Scientist: The target is a phage-related integrase from Pseudomonadota, possibly just one domain of it: MNPLLTAPTEFGALLQRFFAERLIQQQNVSPRTVAAYRDTFKLLLNYVGRATGKPPAMLALCDVDAALVLNFLTHLETERHNTIRTRNARLAAVRAFAHYVASQAPPALHLAQQILAIL

The starting minibinder, 94 residues long, is: MTDEEIVEKHLEYAKKYPNNIVFKSELQKDYDLFMEMLEDLFDIALNFKEAMKAAKKVTYEGKEYALIITDKFIFLFEILPSGKVRFVSTMIKE

This is the structural model for those sequences.
Amino acid sequence: MNPLLTAPTEFGALLQRFFAERLIQQQNVSPRTVAAYRDTFKLLLNYVGRATGKPPAMLALCDVDAALVLNFLTHLETERHNTIRTRNARLAAVRAFAHYVASQAPPALHLAQQILAIL
Amino acid sequence: MTDEEIVEKHLEYAKKYPNNIVFKSELQKDYDLFMEMLEDLFDIALNFKEAMKAAKKVTYEGKEYALIITDKFIFLFEILPSGKVRFVSTMIKE
């Protein structure tokens, strides 16, 4: 496994930069889209914390893979009664982040591509 | 600590930890503190025009910076000549 994929802190660092650089710099992203992404990542971080037992600051990139994202979406559909429209909005947020990861962390390209393949 | 000293500290931190701009030892082990930082960052992103208007502006070594200060954190942005911003770092407010 590539050391960058397993290094602690890398997920949280990229997530912070995603909001602080990509979203703030007005990449044609509306305030409503930013709020939806915020809500999605709050839910995702809570889910990942329970699933991995790791604080979000200690998450490696490989801790949040396509299987976990799929389980997260299923969790939201079954336990929070999310509609298909809401599921697609949550997936859109995760896909936007995966695109950012692919652009910023080339060793994580395959990880990001697996997430981007989720329907 | 002066505004210029705060900027200097953030710049030294960002040079030393470019891939971990925000959280090394201070946030690394504390779930609640990291989540509080993200909540503040989310609010900054949602209200960026107002946050920047309220920010402390500092010229340091010929560059313009904005310090956005929340209850527990200081977020440093560089204001580029284009008017766009570059995120530099976040540190816990002392």

Where do they meet?

Colleague: The binder's third helix lies across the target's helices, meeting Gln16, Phe19, Val34, Arg38 and Lys42. Its strands reach target residues from Gln16 to Gln25, and its residues 28 to 34 meet the target loop from Pro55 to Met58. All structures and effects on binding here are computed predictions, not measurements. Each mutant carries swaps in the binder and is compared with the baseline, the best design so far.

Scientist: With Ala45Pro and Leu46Lys, does the binder hold on any differently?

Colleague: Yes, it is predicted to lose much of its hold. Ala45 touches target Ile24, and Leu46 rests on target Pro31, Val34, Ala35 and Arg38, but the mutant cannot be placed reliably. Proline may disrupt the third helix, and lysine may suit that largely nonpolar patch poorly.

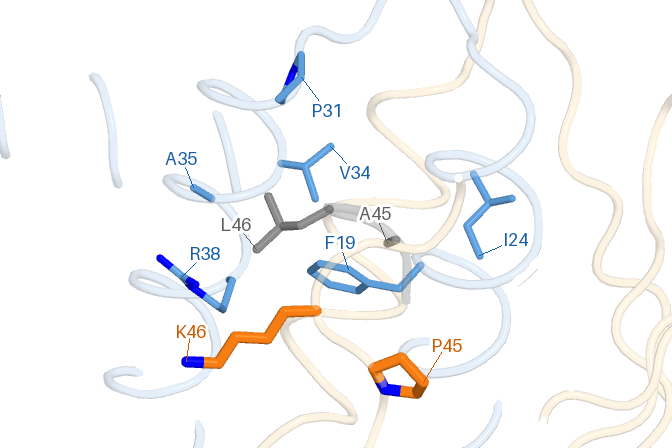
Ala45Pro and Leu46Lys overlaid on the baseline pose near target Ile24 and Val34, with old side chains gray, new ones orange and target residues blue. Throughout, dashed lines are the polar contacts of just the one model drawn; the description keeps to bonds found in a majority of the models.

Scientist: Does it bind better with Phe34Trp and Arg86Gln?

Colleague: No, predicted binding is worse. The larger ring at 34 still meets target Gly12, Pro56 and Ala57, and position 86 only grazes target Gln25 either way. Binder Phe87 loses target Glu21, but the contacts offer no clear explanation.

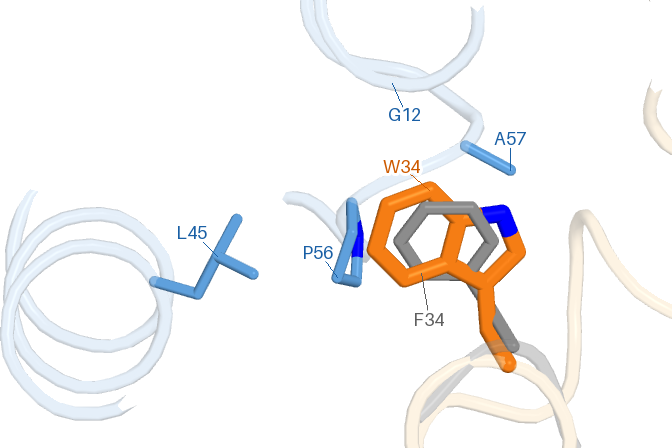
Phe34Trp beside target Gly12, Pro56 and Ala57.

Scientist: Would you expect Met35Leu, Ala45Ser and Phe48Lys to destabilise the complex?

Colleague: Yes, it is likely destabilised. Met35 loses its contact with target Leu45, positions 45 and 48 both leave target Ile24, and the binder adopts a different pose. Polar replacements may cover that isoleucine poorly.

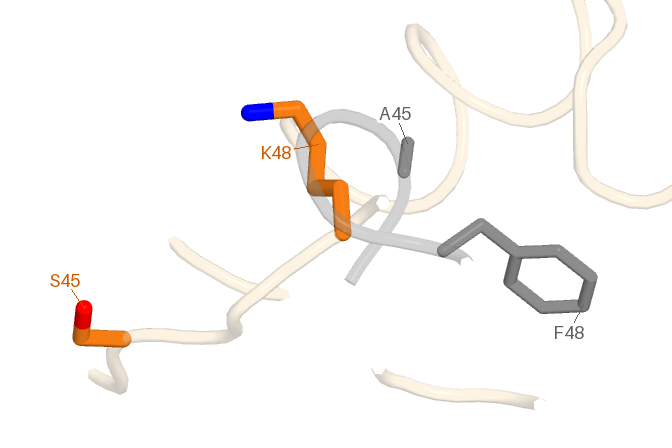
Ala45Ser and Phe48Lys, with the old binder overlaid on the new pose and no target residue near enough to draw.

Scientist: Is the mutant with Ile21Glu, Phe34Leu, Leu46Met and Phe77Leu a stronger or weaker candidate?

Colleague: Weaker, by prediction. The binder shifts, Glu21 gives up target Arg17, Leu34 trades target Gly12 and Ala57 for Leu45, and Met46 keeps only target Val34. Leu77 hardly reaches target Ile24. The losses are too scattered to blame one swap.

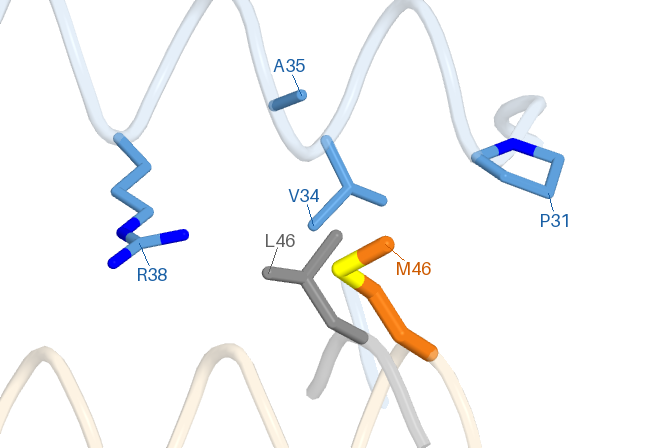
Leu46Met near target Pro31, Val34, Ala35 and Arg38.

Scientist: Do Leu38Phe, Glu39Gln and Leu41Lys change its hold?

Colleague: Yes, the modelled hold is far weaker. Phe38 gains packing on target Leu15, Phe19 and Leu45, but neutral Gln39 cannot keep the salt bridge to target Lys42. Lys41 hydrogen-bonds to target Gln16 instead of packing on Gln16, Phe19 and Ala20. Those losses may outweigh the gain.

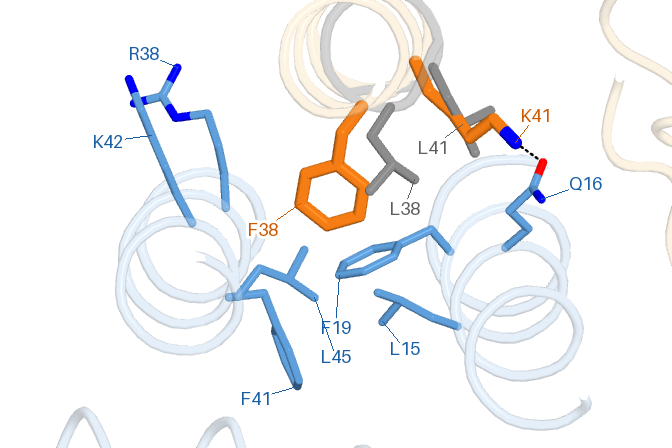
Leu38Phe and Leu41Lys near target Leu15, Gln16 and Phe19.

Scientist: Is binding better with Phe23Val, Tyr31Leu and Leu41Ala?

Colleague: No, it is predicted to be about the same. Position 23 stays marginal, Leu31 keeps target Pro55 but loses Pro56, and Ala41 only brushes the target. As the pose shifts, binder Leu38 picks up target Gln16 and Ala45 picks up target Phe19, perhaps compensating. The baseline stays.

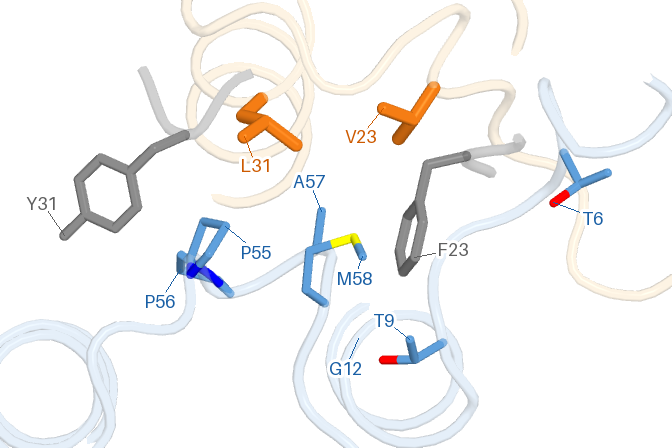
Tyr31Leu and Phe23Val near target Thr6, Pro55 and Pro56.

Scientist: Would Phe23Ala, Phe42Asn, Phe77Val and Val85Gln destabilise the complex?

Colleague: Yes, severely, according to the prediction. Phe42 lies against target Phe19, Arg38 and Lys42, whereas small, polar Asn42 reaches only Val34 and Arg38. Ala23 and Val77 make no lasting contact. Gln85 keeps the hydrogen bond to target Gln25, which uses the binder's backbone.

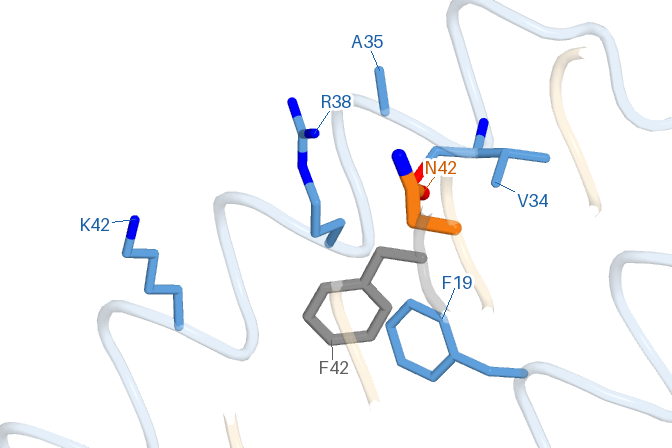
Phe42Asn near target Phe19, Arg38 and Lys42.

Scientist: Do Lys24Ile, Leu46Met and Phe77Tyr make a stronger or weaker candidate?

Colleague: A stronger one in the prediction, and it becomes the baseline. Tyr77 keeps the ring's contact with target Ile24 and adds packing on target Ala20 and a hydrogen bond to its backbone. That is a plausible source of the gain, since Met46 covers less than leucine, just target Val34 and Ala35, and position 24 has no stable contact either way.

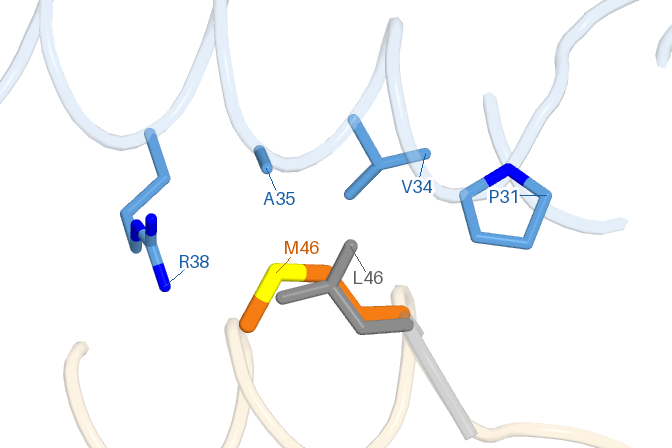
Leu46Met beside target Val34 and Ala35.

Scientist: With His10Gln, Phe23Leu, Gln28Ala and Phe34Tyr, is the hold any different?

Colleague: Yes, it is predicted to hold better, so these are carried forward. Tyr34 retains the ring's packing and adds a hydrogen bond to the backbone of target Gly12. Ala28 settles on target Ala57 and Met58, while Gln10 and Leu23 make little or no contact. In the shifted pose, binder Asn19 and Asn20 hydrogen-bond to target Arg17 and Gln16, and binder Ile24 reaches target Thr9. No single swap can take the credit.

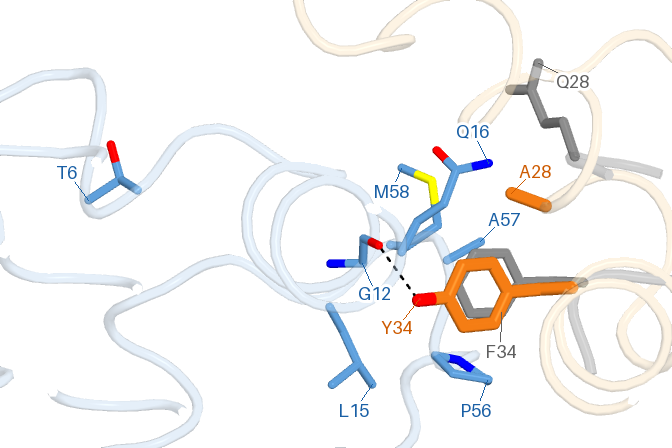
Phe34Tyr and Gln28Ala near target Gly12, Ala57 and Met58.

Scientist: Does it bind better with Leu27Val, Tyr31His, Leu41Tyr and Ala45Ser?

Colleague: No, predicted binding is much worse. His31 hydrogen-bonds to target Asn46 but loses Pro55, and Tyr41 bonds to the backbone of target Gln16 but loses Ala20. Ser45 touches target Ile24, and Val27 makes no stable contact. Binder Asn19 and Asn20 also lose their bonds, so new hydrogen bonds may not repay what they displace.

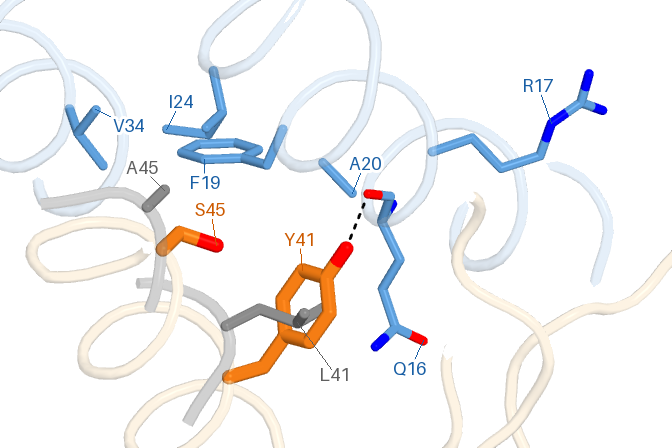
Leu41Tyr and Ala45Ser near target Gln16, Ala20 and Ile24.

Scientist: Would you expect Tyr77Phe and Phe87Leu to destabilise the complex?

Colleague: Yes, it is likely much less stable. Without its hydroxyl, residue 77 loses the bond to target Ala20 and most of its packing. Leu87 keeps target Gln16 and Ala20 but loses Arg17 and Glu21, including a backbone hydrogen bond. Either loss could matter.

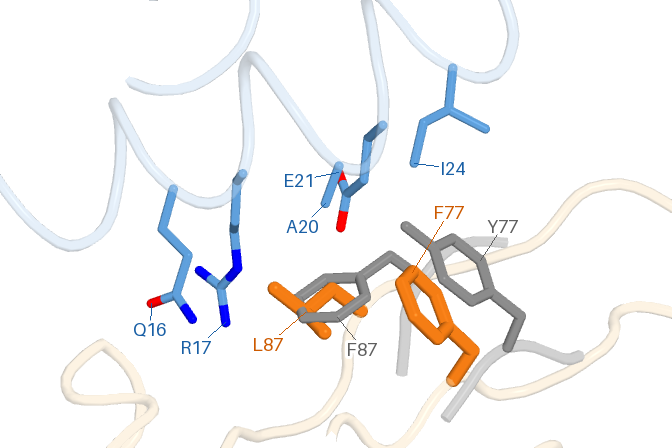
Tyr77Phe and Phe87Leu near target Arg17, Ala20 and Glu21.

Scientist: Stronger or weaker with Leu27Gln, Met46Leu and Val85Thr?

Colleague: Weaker, the prediction suggests. Leu46 trades target Arg38 for Pro31, Thr85 keeps the backbone bond, and Gln27 loses a faint contact with target Ala57. These changes are modest, so the cost may lie in the shifted pose, where binder Asn19, Asn20 and Ile24 lose contacts.

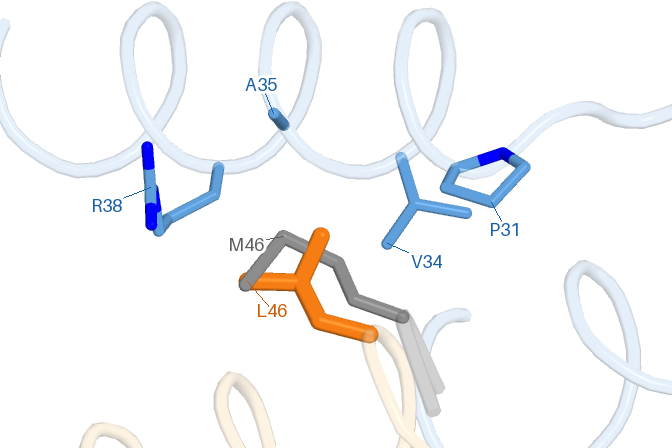
Met46Leu near target Pro31, Val34 and Arg38.

Scientist: Do Glu12Lys, Ile24Gln and Phe42Asn alter its hold?

Colleague: Yes, the predicted hold drops sharply. Gln24 abandons isoleucine's contacts with target Thr9, Ala13 and Ala57. Asn42 bonds to the backbone of target Val34 but loses Phe19 and Lys42. Position 12 stays off the interface, so lost nonpolar packing seems the likelier cause.

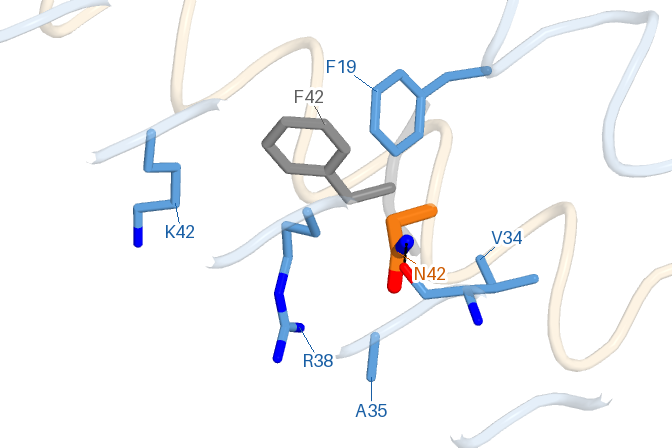
Phe42Asn near target Phe19, Val34 and Lys42.

Scientist: Is binding better with Phe42Asn and Ile44Asp?

Colleague: No, it is computed to be far worse. Asn42 again misses target Phe19 and Lys42, and Asp44 loses a slight contact with target Ile24. Asn42 never appears alone, but its recurring failure suggests that the ring matters.

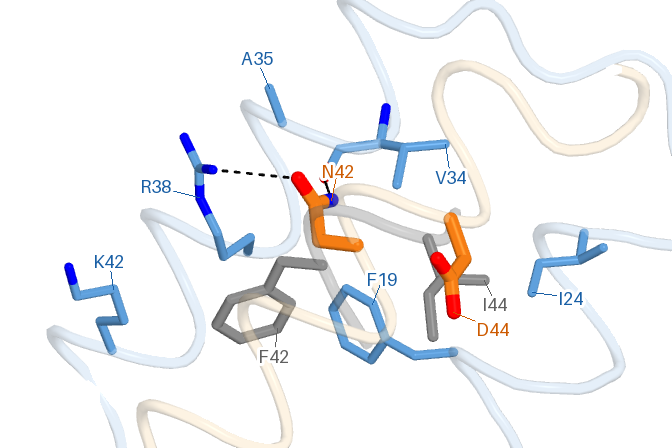
Phe42Asn and Ile44Asp near target Phe19, Ile24 and Lys42.

Scientist: Would Ile24Asn, Tyr77Phe, Val85Leu and Phe87His destabilise the complex?

Colleague: Yes, a large loss of stability is predicted. Leu85 adds packing on target Gln25, and His87 bonds to target Gln16 while losing Arg17. But the pose shifts, Asn24 loses isoleucine's packing, and Phe77 loses target Ile24 and the bond to Ala20, echoing earlier losses at both positions.

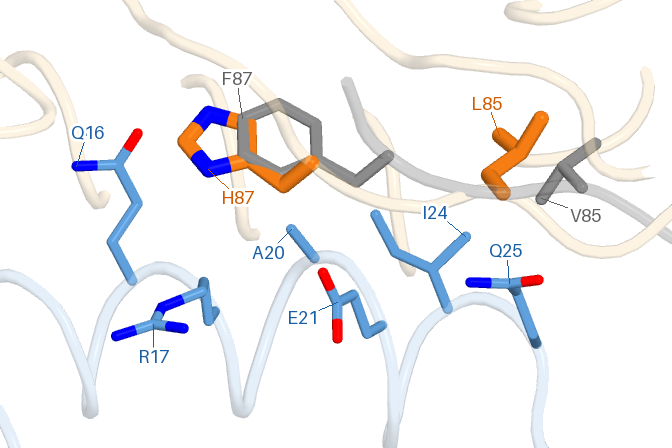
Phe87His and Val85Leu near target Gln16, Glu21 and Gln25.

Scientist: Is the mutant with Ile24Leu, Met46Lys and Thr90Ala stronger or weaker?

Colleague: Weaker, as modelled. Leu24 keeps target Ala13 but exchanges Thr9 and Ala57 for Glu10. Lys46 reaches target Pro31 and Val34 but leaves Ala35 and Arg38, whose charge may repel it. Ala90 has no hydroxyl to bond with target Gln16.

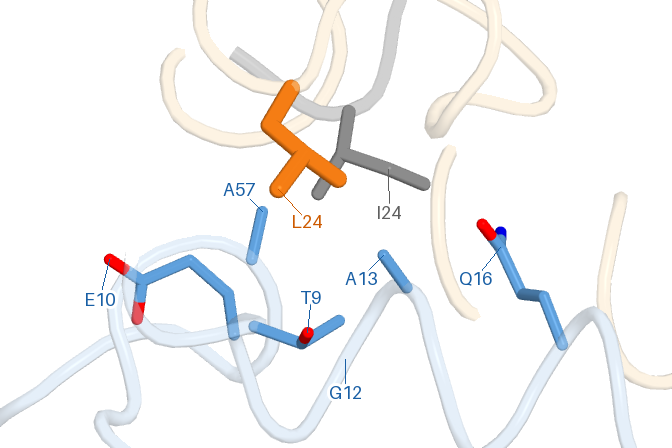
Ile24Leu near target Thr9, Glu10, Ala13 and Ala57.

Scientist: With Asn19Arg and Ile21Gln, does it hold on differently?

Colleague: Yes, the predicted hold improves, and this becomes the baseline. Residue 19, in a loop, trades its hydrogen bond to target Arg17 for a salt bridge with target Glu10. Position 21 only skims the target either way, so the charge pair is the likelier contributor.

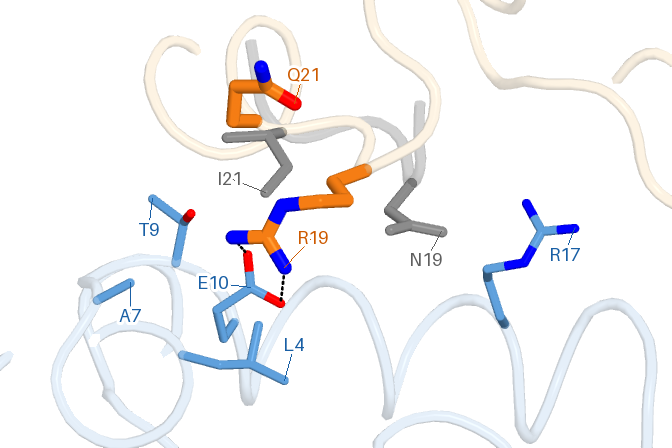
Asn19Arg and Ile21Gln near target Thr9, Glu10 and Arg17.

Scientist: Does it bind better with Asn20Arg, Gln21Arg, Val85Ala and Arg86Leu?

Colleague: No, predicted binding is worse. Arg20 bonds to target Thr9 instead of Gln16. Arg21 forms a salt bridge with target Glu21 but also sits near target Arg17, where repulsion may offset it. Contacts at 85 and 86 are unchanged.

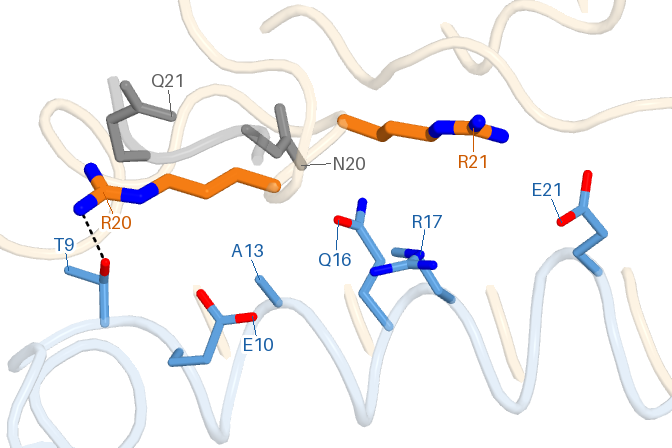
Asn20Arg and Gln21Arg near target Thr9, Gln16, Arg17 and Glu21.

Scientist: Would Ala28Val and Phe42Trp destabilise the complex?

Colleague: Yes, that is the prediction. Val28 still meets target Met58, and Trp42 still meets target Phe19, Arg38 and Lys42. Elsewhere, binder Asn20 loses target Gln16 and Met35 loses target Pro56. Extra bulk may disturb the fit, though the contacts don't settle it.

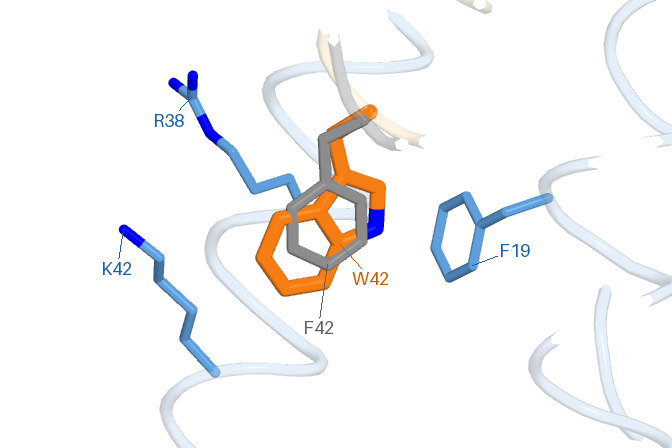
Phe42Trp against target Phe19, Arg38 and Lys42.

Scientist: Which design is best overall?

Colleague: The one combining His10Gln, Asn19Arg, Ile21Gln, Phe23Leu, Lys24Ile, Gln28Ala, Phe34Tyr, Leu46Met and Phe77Tyr. It has a confidently modelled interface and is predicted to bind far better than the start: MTDEEIVEKQLEYAKKYPRNQVLISELAKDYDLYMEMLEDLFDIAMNFKEAMKAAKKVTYEGKEYALIITDKFIFLYEILPSGKVRFVSTMIKE

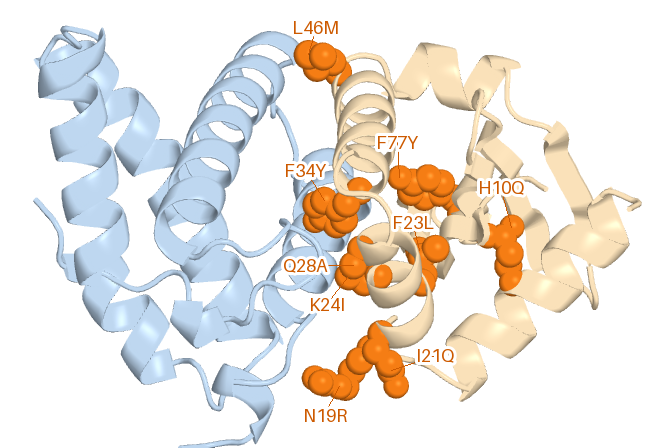
The final complex, with the target pale blue, the binder pale orange and side chains changed from the start as orange spheres.

Scientist: So what does this target want from a binder?

Colleague: The predictions favor nonpolar packing along the third helix: phenylalanine at 42 against target Phe19, Arg38 and Lys42, and methionine or leucine at 46 over target Val34 and Ala35. They also favor Phe87 along target Gln16 to Glu21, and Ile24 on target Thr9, Ala13 and Ala57. Tyrosines at 34 and 77 both pack and bond to the target's backbone, at Gly12 and Ala20. Binder Arg19 and Glu39 pair with target Glu10 and Lys42, while binder Asn20 and Thr90 bond to target Gln16.

Because the swaps come in groups, each preference is an inference. The predictions argue against proline in the third helix, asparagine at 42, lysine at 41, 46 or 48, and polar replacements for binder Ile24. They also disfavor tryptophan at 34 or 42, removing Tyr77's hydroxyl, and positive charge crowding target Arg17.